Our target is an RNA-binding protein from the Terrabacteria group, or possibly one domain of it.

Its sequence is: MINFKLETEYIELNKLLKVTQICSSGGIANHLITDKLVRVDGEIETRKRCKIRSGQRVTYKNKSILVE

We start from this antibody Fv, with the heavy chain (HC) and light chain (LC) each numbered sequentially: VH: QVQLVQSGAEVKKPGASVKVSCKASGYTFTNVYDHWVRQAPGQGLEWMGTINQLTGYINYAQKFQGRVSMTRDTSTSTVYMELSSLRYEDTAVYYCARGEVTYRYGPRSGAFSYLDYWGQGTLVTVSS VL: QSVLTQPASVSGSPGQSITISCTGTSSDVGYSNFVSWYQQHPGKAPKLMIYEVSKRPSGVSSRFSGSKSGNTASLTISGLQAEDEADYYCFSPTDNGIYVFGGGTKLTVL

Predicted starting complex, target first:
């Protein structure tokens, strides 16, 4: 479980994967998202700039991010 | 009751490499940085780099970039620090230390950690 | 290769309070609230005394407290005791993912 503190209204999904160090670049994050490897609240998300807000959970393989 | 146990003291010649291990036990957290810190005799603490245990993400201090390599073996809960092209001034006690990572996004974004648990230290002596 | 500025030494008598400063920049101490402090006795590994500016880990005496104003963090030790004689280091993340220690302060208890 990755605990992530959001101090803005939202963060874009690709940036979230970069900031949590799951991805080393936004390009890699975009690729994972468009390849249907990332879930938001249990559902596959393919929108690279999907707005993620406090209370949501993002998963990739065995990694889980709780956005607070 | 987290313990970090490091490999034993080493004596090396200039130009050689050294690889220090740090095995964690009693630990259930996966969202941590392992830091490497050294201390030359009579000197202060010097940060060398981090490896994120969950993601494998690495940061090195610029001074050591190109000479240091940090790796992990998740199956044995062990991290390694290798320092190459050793010089006399690399004589120091090398510590591993571990702390949780807090990720923050906003005006002051980043991944932030500290040095909660420390290994016992590994003396590396570089002499001819 | 930045080093946070600490006084080289401080001293106090038993029962007194002392404060150790740690001055950096807006890119380190002033960037986040993650300054931490470490105590090191001779021949031993450092021990975490304060994290996130002012939080104490379990088992650390309430005589130790931390604060920060702008680019300067402070460690205060009240009710000074002989066992407090040690070296003290501050430590901070920076805005680019690396970390820096202070130069260290030798505390002498008279």
């Amino acid at each position: 479980m990755i605990n992530f503190k959001l101090e803005t209204e939202y963060i874009e999904l690709n940036k979230l994967l970069k900031v949590t160090q799951i991805c080393s670049s936004g390009g890699i994050a975009n690729h994972l998202i468009t390849d249907k490897l990332v879930r938001v609240d249990g559902e596959i998300e393919t929108r690279k700039r999907c707005k993620i807000r406090s209370g949501q959970r993002v998963t990739y393989k065995n990694k889980s991010i709780l956005v607070e | 009751q987290v313990q970090l146990v490091q490999s034993g003291a080493e004596v090396k010649k200039p130009g050689a490499s050294v690889k220090v291990s740090c095995k964690a036990s009693g630990y259930t957290f996966t969202n941590v940085y392992d830091h490497w810190v050294r201390q030359a005799p009579g000197q202060g603490l010097e940060w060398m780099g981090t490896i994120n245990q969950l993601t494998g993400y690495i940061n090195y201090a610029q001074k050591f970039q190109g000479r240091v390599s940090m790796t992990r073996d998740t199956s044995t809960s062990t991290v390694y620090m290798e320092l190459s092209s050793l010089r006399y001034e690399d004589t120091a006690v090398y510590y591993c230390a571990r702390g949780e990572v807090t990720y923050r996004y906003g005006p002051r974004s980043g991944a932030f950690s500290y040095l909660d648990y420390w290994g016992q230290g590994t003396l590396v002596t570089v002499s001819s | 290769q930045s080093v946070l500025t600490q006084p080289a030494s401080v001293s106090g008598s038993p029962g007194q309070s002392i404060t150790i400063s740690c001055t950096g920049t807006s890119s380190d101490v002033g960037y986040s609230n993650f300054v931490s402090w470490y105590q090191q006795h001779p021949g031993k590994a450092p021990k975490l005394m304060i994290y996130e500016v002012s939080k104490r880990p379990s088992g650390v005496s309430s005589r130790f407290s931390g604060s920060k104003s702008g680019n300067t963090a402070s460690l205060t030790i009240s009710g000074l005791q002989a066992e407090d004689e040690a070296d003290y280091y501050c430590f901070s993340p920076t805005d680019n993912g690396i970390y820096v220690f202070g130069g260290g302060t030798k505390l002498t208890v008279l």

All the structures and effects on binding described here come from a prediction model, and none from a laboratory test.

Trial 1 is the replacement HC Y33L, in CDR-H1, where the tyrosine lies against the target's Gln21 and hydrogen-bonds to it. Predicted binding is improved, so this design becomes our template, the best so far and the one we edit next. Leucine only grazes Gln21, while HC Tyr57 picks up target Ser24 and HC Tyr105 lets go of target Lys15. The hydrogen bond seems dispensable, and a smaller side chain may let the neighbouring loop settle.

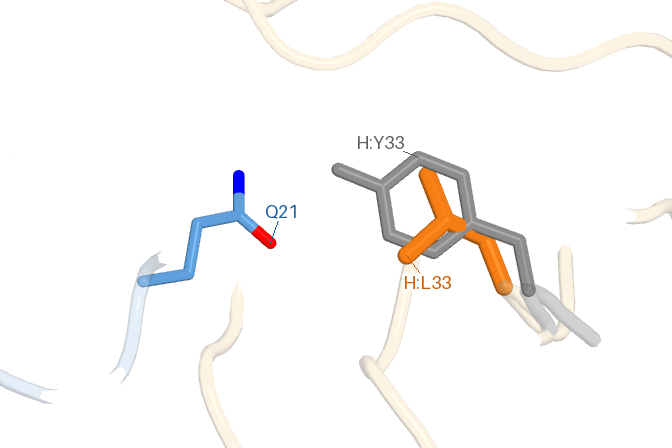
HC Y33L beside target Gln21, with the old side chain gray, the new one orange and the target blue. Throughout, dashed lines are the polar contacts of just the one model drawn; the text counts only contacts that most of the models share.

Trial 2 combines HC L33H with HC R104K. Leu33 just brushes target Gln21, while Arg104, in CDR-H3, forms a salt bridge with target Glu7 and rests against the like-charged Lys5. The variant is predicted to bind much more weakly. Yet histidine restores a hydrogen bond to Gln21, and lysine keeps the salt bridge, so the contacts offer little explanation.

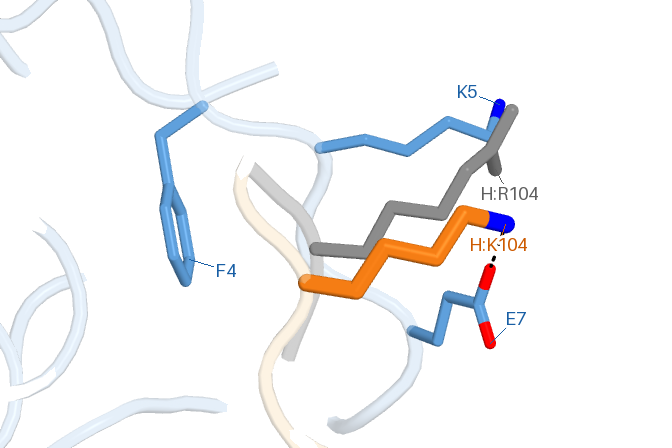
HC R104K with target Phe4, Lys5 and Glu7.

In trial 3 we have HC N31F, L54W and T102D. Leu54, in CDR-H2, leans on target Ile2, while Asn31 and Thr102 lightly touch target Met1 and Lys5, respectively. By the model, this design is far less likely to bind, and it has no reliable pose. Two bulky rings may crowd the target's N-terminus, although the new charge could also be responsible.

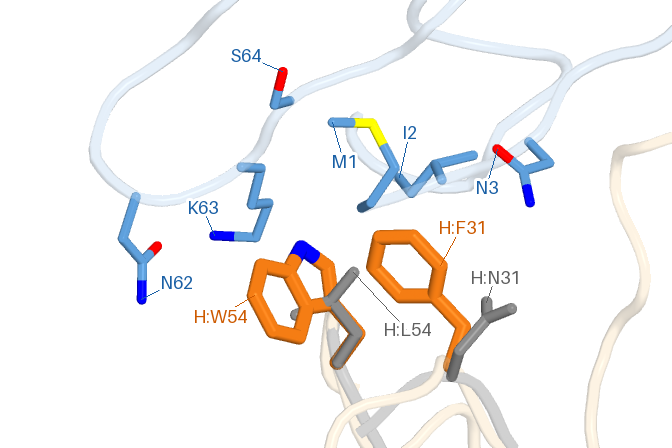
HC L54W and N31F, overlaid on the template's pose, near target Met1, Ile2 and Lys63.

Trial 4 stays within CDR-H2, with HC N52G, L54Y and Y57S. On the target, Asn52 hydrogen-bonds to Gln21, Leu54 meets Ile2, and Tyr57 covers Gln21 and Ser24. The set is predicted to be very harmful. Tyr54 reaches target Lys63 and the backbone of Ser64, and Ser57 bonds to Gln21. But Gly52 holds nothing, and HC Thr55 loses its bond to the Gln21 backbone along with its contacts to Ile22 and Lys63. The new contacts apparently cannot make up for the old arrangement.

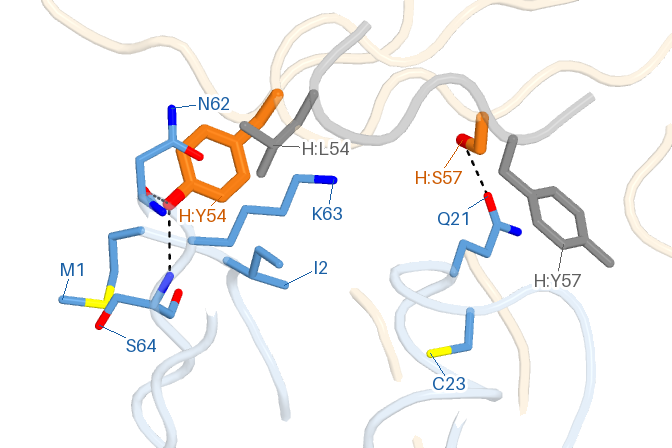
HC L54Y and Y57S among target Ile2, Gln21, Lys63 and Ser64.

Trial 5 pairs HC Y114R in CDR-H3 with LC I98G in CDR-L3. Neither original residue is in steady contact with the target. Predicted binding is essentially unchanged, and we keep the template. The new residues make no lasting contact either, which probably explains why such different chemistry is tolerated.

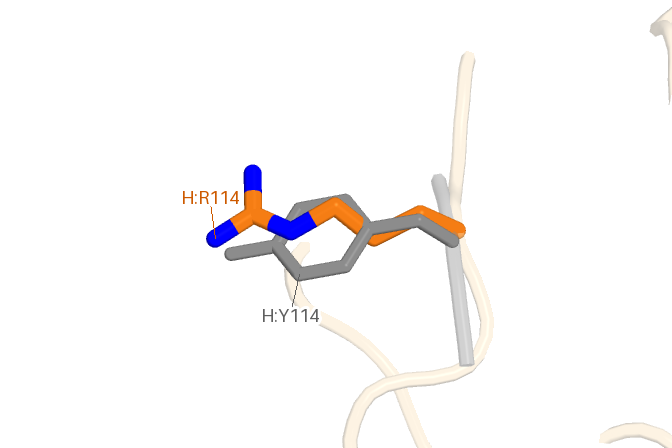
HC Y114R, with no target residue near enough to draw.

Trial 6 brings together HC R104K, R108N and Y114R. Arg104 sits against target Lys5 and pairs with Glu7, Arg108 grazes Glu7, and Tyr114 is off the interface. This variant is superior by the score and becomes the template. Lys104 keeps both the salt bridge and the Lys5 contact, while Asn108 and Arg114 have no steady partners. HC Thr102 now rests on Lys5, and HC Tyr105 trades target Val19 for Thr8.

Less positive charge near Lys5 may help, though we cannot credit any one replacement. Since lysine is acceptable here, suspicion for trial 2 shifts toward HC His33.

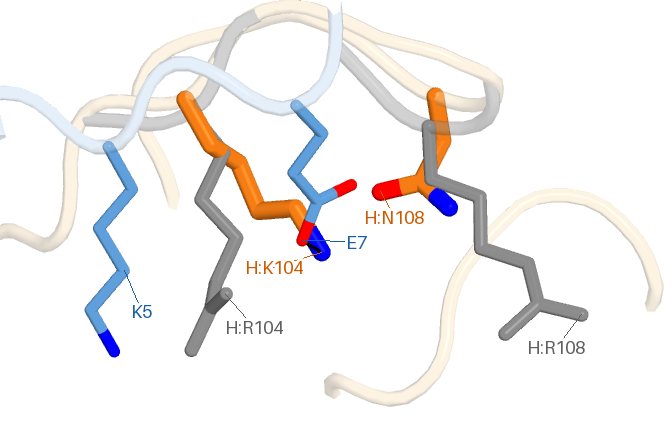
HC R104K and R108N near target Lys5 and Glu7.

For trial 7, the replacements are HC L33Y and Y57W. Leu33 has only a glancing contact with target Gln21, and Tyr57 lies over Gln21 and Ser24. Predicted binding is sharply reduced. The pose shifts, and neither new ring holds the target. CDR-H3 picks up target Asn3, while HC Asn52 and Thr55 lose their bonds to Gln21 and HC Leu54 leaves Ile2. Perhaps there is too little room around Gln21 for both larger residues.

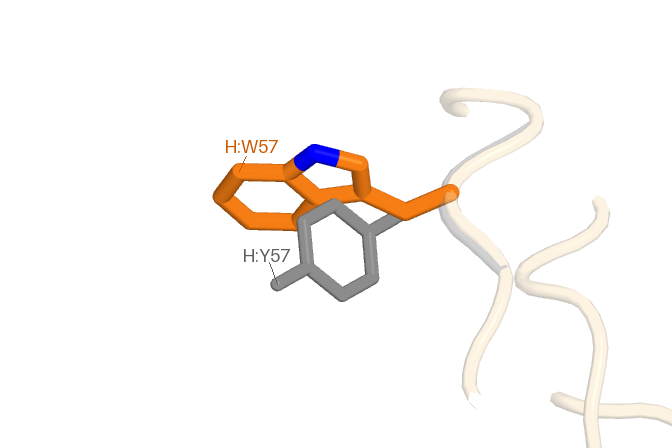
HC Y57W, with the template overlaid on the new pose and no target residue near enough to draw.

Trial 8 tests HC N31T and T55L. Asn31 skims target Met1 and Ile2. Thr55 hydrogen-bonds to the backbone of target Gln21 and nestles among Gln21, Ile22 and Lys63. The result is far inferior by the score. Thr31 behaves much like the asparagine, but Leu55 retains only a contact with Gln21, and the binder again shifts to engage target Asn3. Leucine has no hydroxyl to bond with, making it the likelier cause.

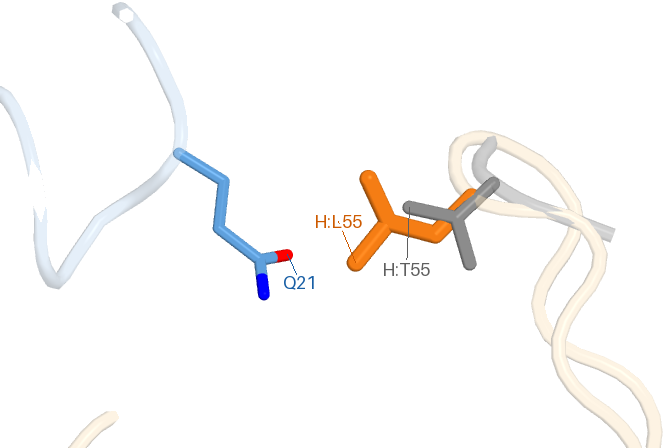
HC T55L beside target Gln21, with the template overlaid on the new pose.

Trial 9 is HC T55S alone, which removes just a methyl group from that threonine beside target Gln21, Ile22 and Lys63. The design is predicted to bind far more weakly. Serine still hydrogen-bonds to Gln21, but no longer to its backbone, and the Ile22 and Lys63 contacts disappear. HC Tyr57 also loses target Ser24. Taken with the leucine, this suggests that the site needs both parts of threonine: the hydroxyl to bond, and the methyl to fill space and orient it.

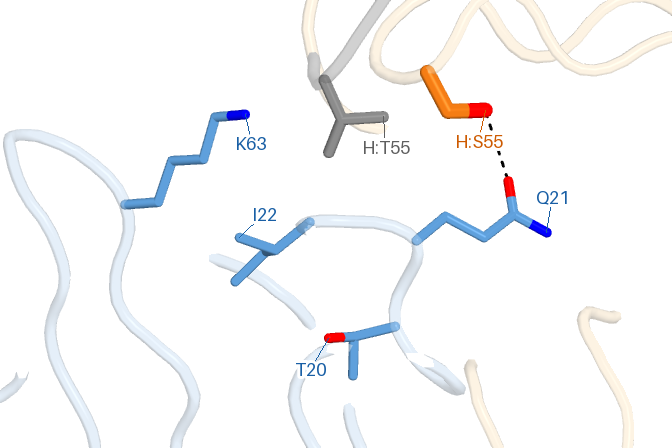
HC T55S with target Thr20, Gln21, Ile22 and Lys63.

In trial 10 we return to CDR-H3 with HC Y103L and P107L. Tyr103 rests on target Ile2, Phe4 and Thr20, and its backbone pairs with that of Lys5. Pro107 only brushes target Glu7. These replacements are predicted to be strongly harmful, and the model finds no convincing pose. Losing the broad aromatic surface could matter, as could losing a proline that restrains the loop.

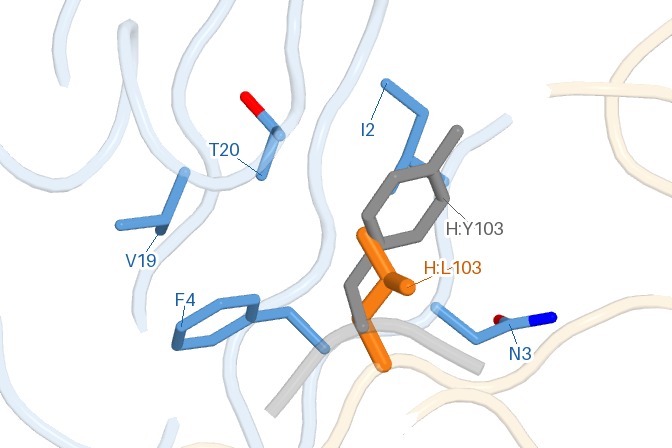
HC Y103L near target Ile2, Phe4 and Thr20.

Trial 11 combines HC N52K, Y57R and Y103L. Asn52 bonds to target Gln21, Tyr57 covers Gln21 and Ser24, and Tyr103 spans Ile2, Phe4 and Thr20. By the model, binding becomes much less likely. In a shifted pose, Leu103 keeps Phe4 and Thr20 and makes backbone bonds to target Asn3 and Lys5, but loses Ile2. Neither Lys52 nor Arg57 finds a steady partner, and HC Thr55 releases Gln21. Long, positive side chains seem poorly suited to this neutral patch.

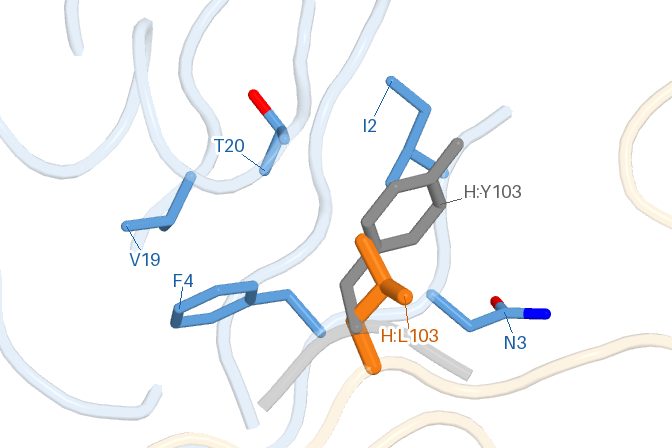
HC Y103L with target Ile2, Asn3, Phe4 and Thr20.

Trial 12 makes one replacement, HC G110M, at a CDR-H3 glycine that just reaches target Val19. Here predicted binding is greatly reduced. Methionine makes no more of Val19 than glycine does. Elsewhere, HC Tyr103 gains Val19 but loses target Ile2, and HC Thr55 and Thr102 lose target Lys63 and Lys5. The loop may need glycine's small size or its backbone freedom to seat the other residues.

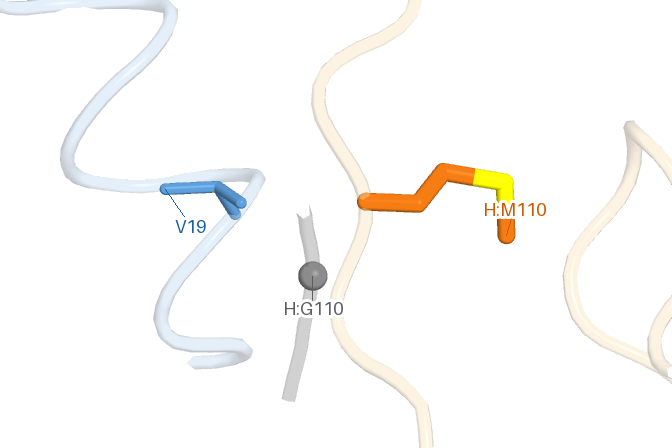
HC G110M beside target Val19.

Trial 13 consists of HC Y103L, Y105Q and P107H. Tyr103 covers target Ile2, Phe4 and Thr20, and Pro107 grazes Glu7. Tyr105 fits against target Phe4, Leu6, Thr8 and Ile11, with backbone bonds to Lys5 and Glu7. This design is far inferior by the score, with no dependable pose. Removing both rings plausibly leaves the hydrophobic surface around Phe4 poorly covered, though the proline change may contribute.

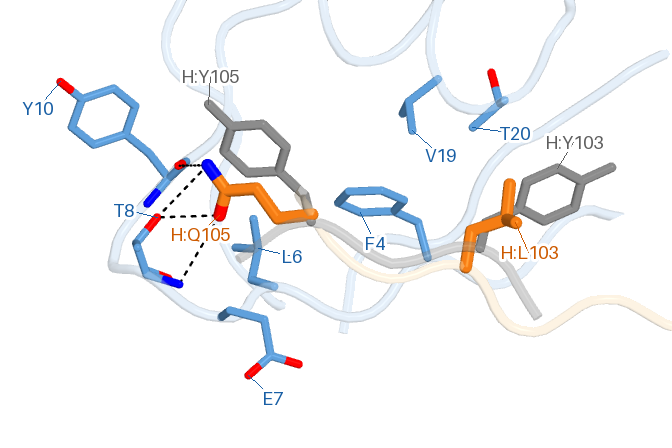
HC Y105Q and Y103L near target Phe4, Leu6, Thr8 and Thr20.

Next, trial 14 makes HC K104N and Y105L. Lys104 contacts target Lys5 and pairs with Glu7, and Tyr105 occupies the patch around Phe4, Leu6 and Ile11. The pair is predicted to be very harmful, and the model cannot place the binder with confidence. Asparagine cannot form the salt bridge, and leucine, although hydrophobic, lacks a flat ring. Either loss might be enough.

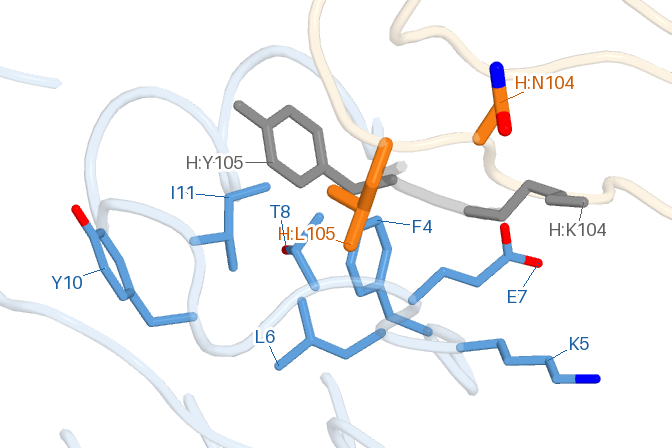
HC Y105L and K104N near target Phe4, Lys5, Leu6, Glu7 and Ile11.

Trial 15 joins HC Y105H to LC T94G. Tyr105 lies on target Phe4, Leu6, Thr8 and Ile11, while LC Thr94, in CDR-L3, has no steady target contact. The variant is predicted to bind more tightly, and we adopt it as the template. Histidine preserves those contacts and the backbone bonds to target Lys5 and Glu7, and adds target Lys15. A compact ring may fit this site better. LC Gly94 stays off the target, but we cannot exclude an indirect contribution.

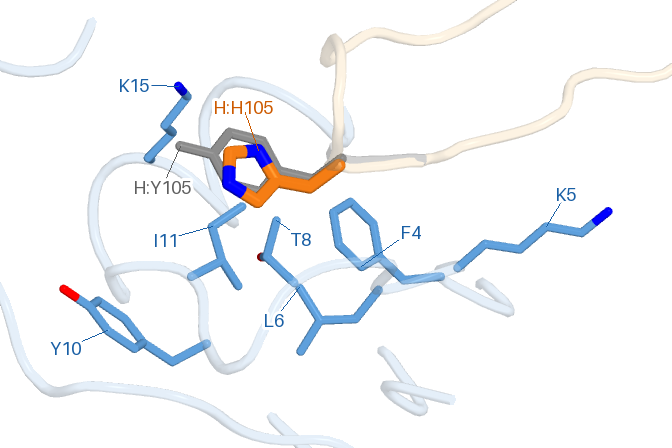
HC Y105H among target Phe4, Leu6, Thr8, Ile11 and Lys15.

In trial 16 we try HC N31I and G110S. In the current template, Asn31 hydrogen-bonds to the backbone of target Met1, and Gly110 brushes Val19. Predicted binding is much reduced, and no trustworthy pose emerges. Isoleucine's side chain cannot make that bond, and serine may disturb the loop, as methionine seems to at the same position.

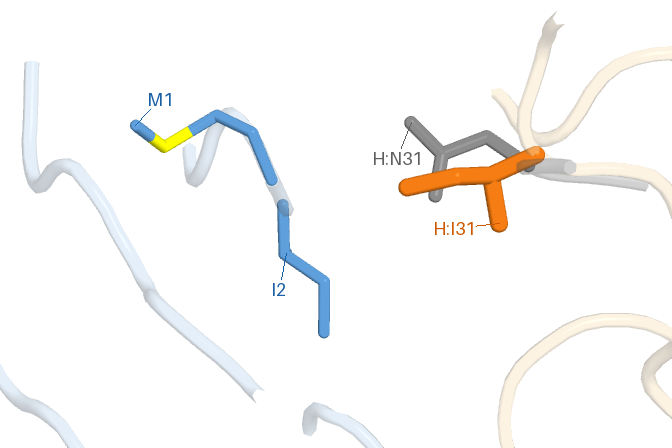
HC N31I, overlaid on the template's pose, near target Met1 and Ile2.

Trial 17 introduces HC N31G, L54H and H105T. Asn31 bonds to target Met1, Leu54 rests on Ile2, and His105 both fills the patch beside Phe4 and pairs with the target's backbone. The model rates this design much less likely to bind. Gly31 hardly reaches Met1, although His54 adds contacts with target Met1, Lys63 and Ser64. Thr105 touches target Phe4, Ile11 and Val19, but the backbone bonds from HC positions 103 and 105 are gone. A ring at 105 may be what holds the loop against the target strand.

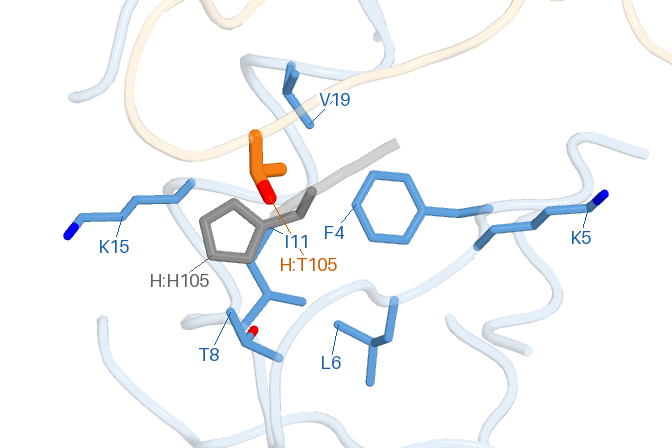
HC H105T with target Phe4, Lys5, Leu6, Ile11 and Val19.

Trial 18 pairs HC Y57R with K104G. Tyr57 covers target Gln21 and Ser24, and Lys104 lies against Lys5 while bridging to Glu7. The design is predicted to bind much more weakly and has no well-defined pose. It gives up an aromatic contact in one loop and a salt bridge in another, and both losses may count.

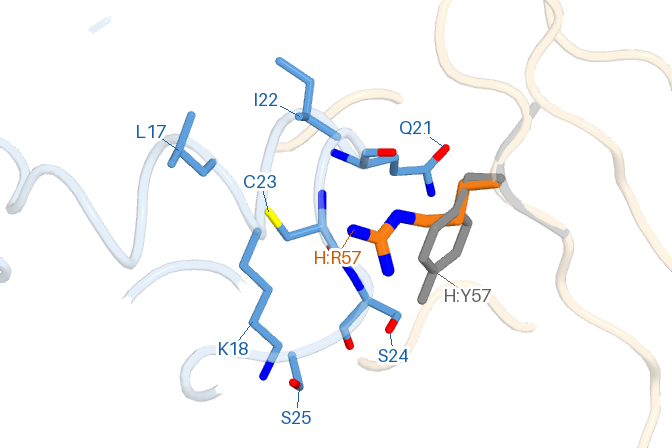
HC Y57R, overlaid on the template's pose, near target Lys18, Gln21 and Ser24.

The best design overall is therefore the one from trial 15, carrying HC Y33L, R104K, Y105H, R108N and Y114R, plus LC T94G. It is far superior to the starting antibody by the score, and its predicted interface is confident.

Its sequence is: VH: QVQLVQSGAEVKKPGASVKVSCKASGYTFTNVLDHWVRQAPGQGLEWMGTINQLTGYINYAQKFQGRVSMTRDTSTSTVYMELSSLRYEDTAVYYCARGEVTYKHGPNSGAFSRLDYWGQGTLVTVSS VL: QSVLTQPASVSGSPGQSITISCTGTSSDVGYSNFVSWYQQHPGKAPKLMIYEVSKRPSGVSSRFSGSKSGNTASLTISGLQAEDEADYYCFSPGDNGIYVFGGGTKLTVL

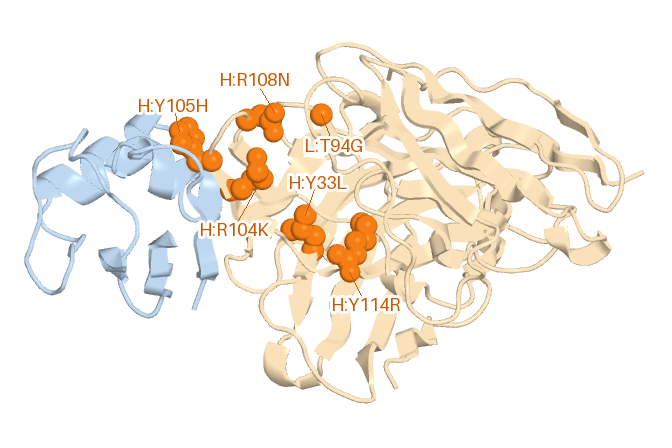
The final complex, with the target pale blue, the binder pale orange and the side chains that differ from the start as orange spheres.

So what does this target want from a binder? The predictions favor a heavy-chain interface with two anchors. One is CDR-H3, whose backbone pairs with target Lys5 and Glu7. Here they favor tyrosine at HC 103 over target Ile2, Phe4 and Thr20, and a positive residue at HC 104, lysine in the best design, to meet Glu7. At HC 105 they favor a ring, with histidine reaching target Phe4, Leu6, Thr8, Ile11 and Lys15. Glycine at HC 110 appears to support this loop.

The other anchor is CDR-H2, around target Gln21. Threonine at HC 55 has the clearest support, since even serine is predicted to be very harmful. Around it, the predictions favor asparagine at HC 52 to bond to Gln21, leucine at HC 54 against target Ile2, and tyrosine at HC 57 over Gln21 and Ser24. In CDR-H1, leucine is preferred to tyrosine at HC 33, and asparagine at HC 31 supplies a bond to target Met1.

The predictions argue against extra bulk or positive charge around Gln21, removing the CDR-H3 rings or salt bridge, and enlarging HC Gly110. Apart from the single replacements at HC 33, 55 and 110, these preferences are inferred from combined changes, so we should hold them more loosely.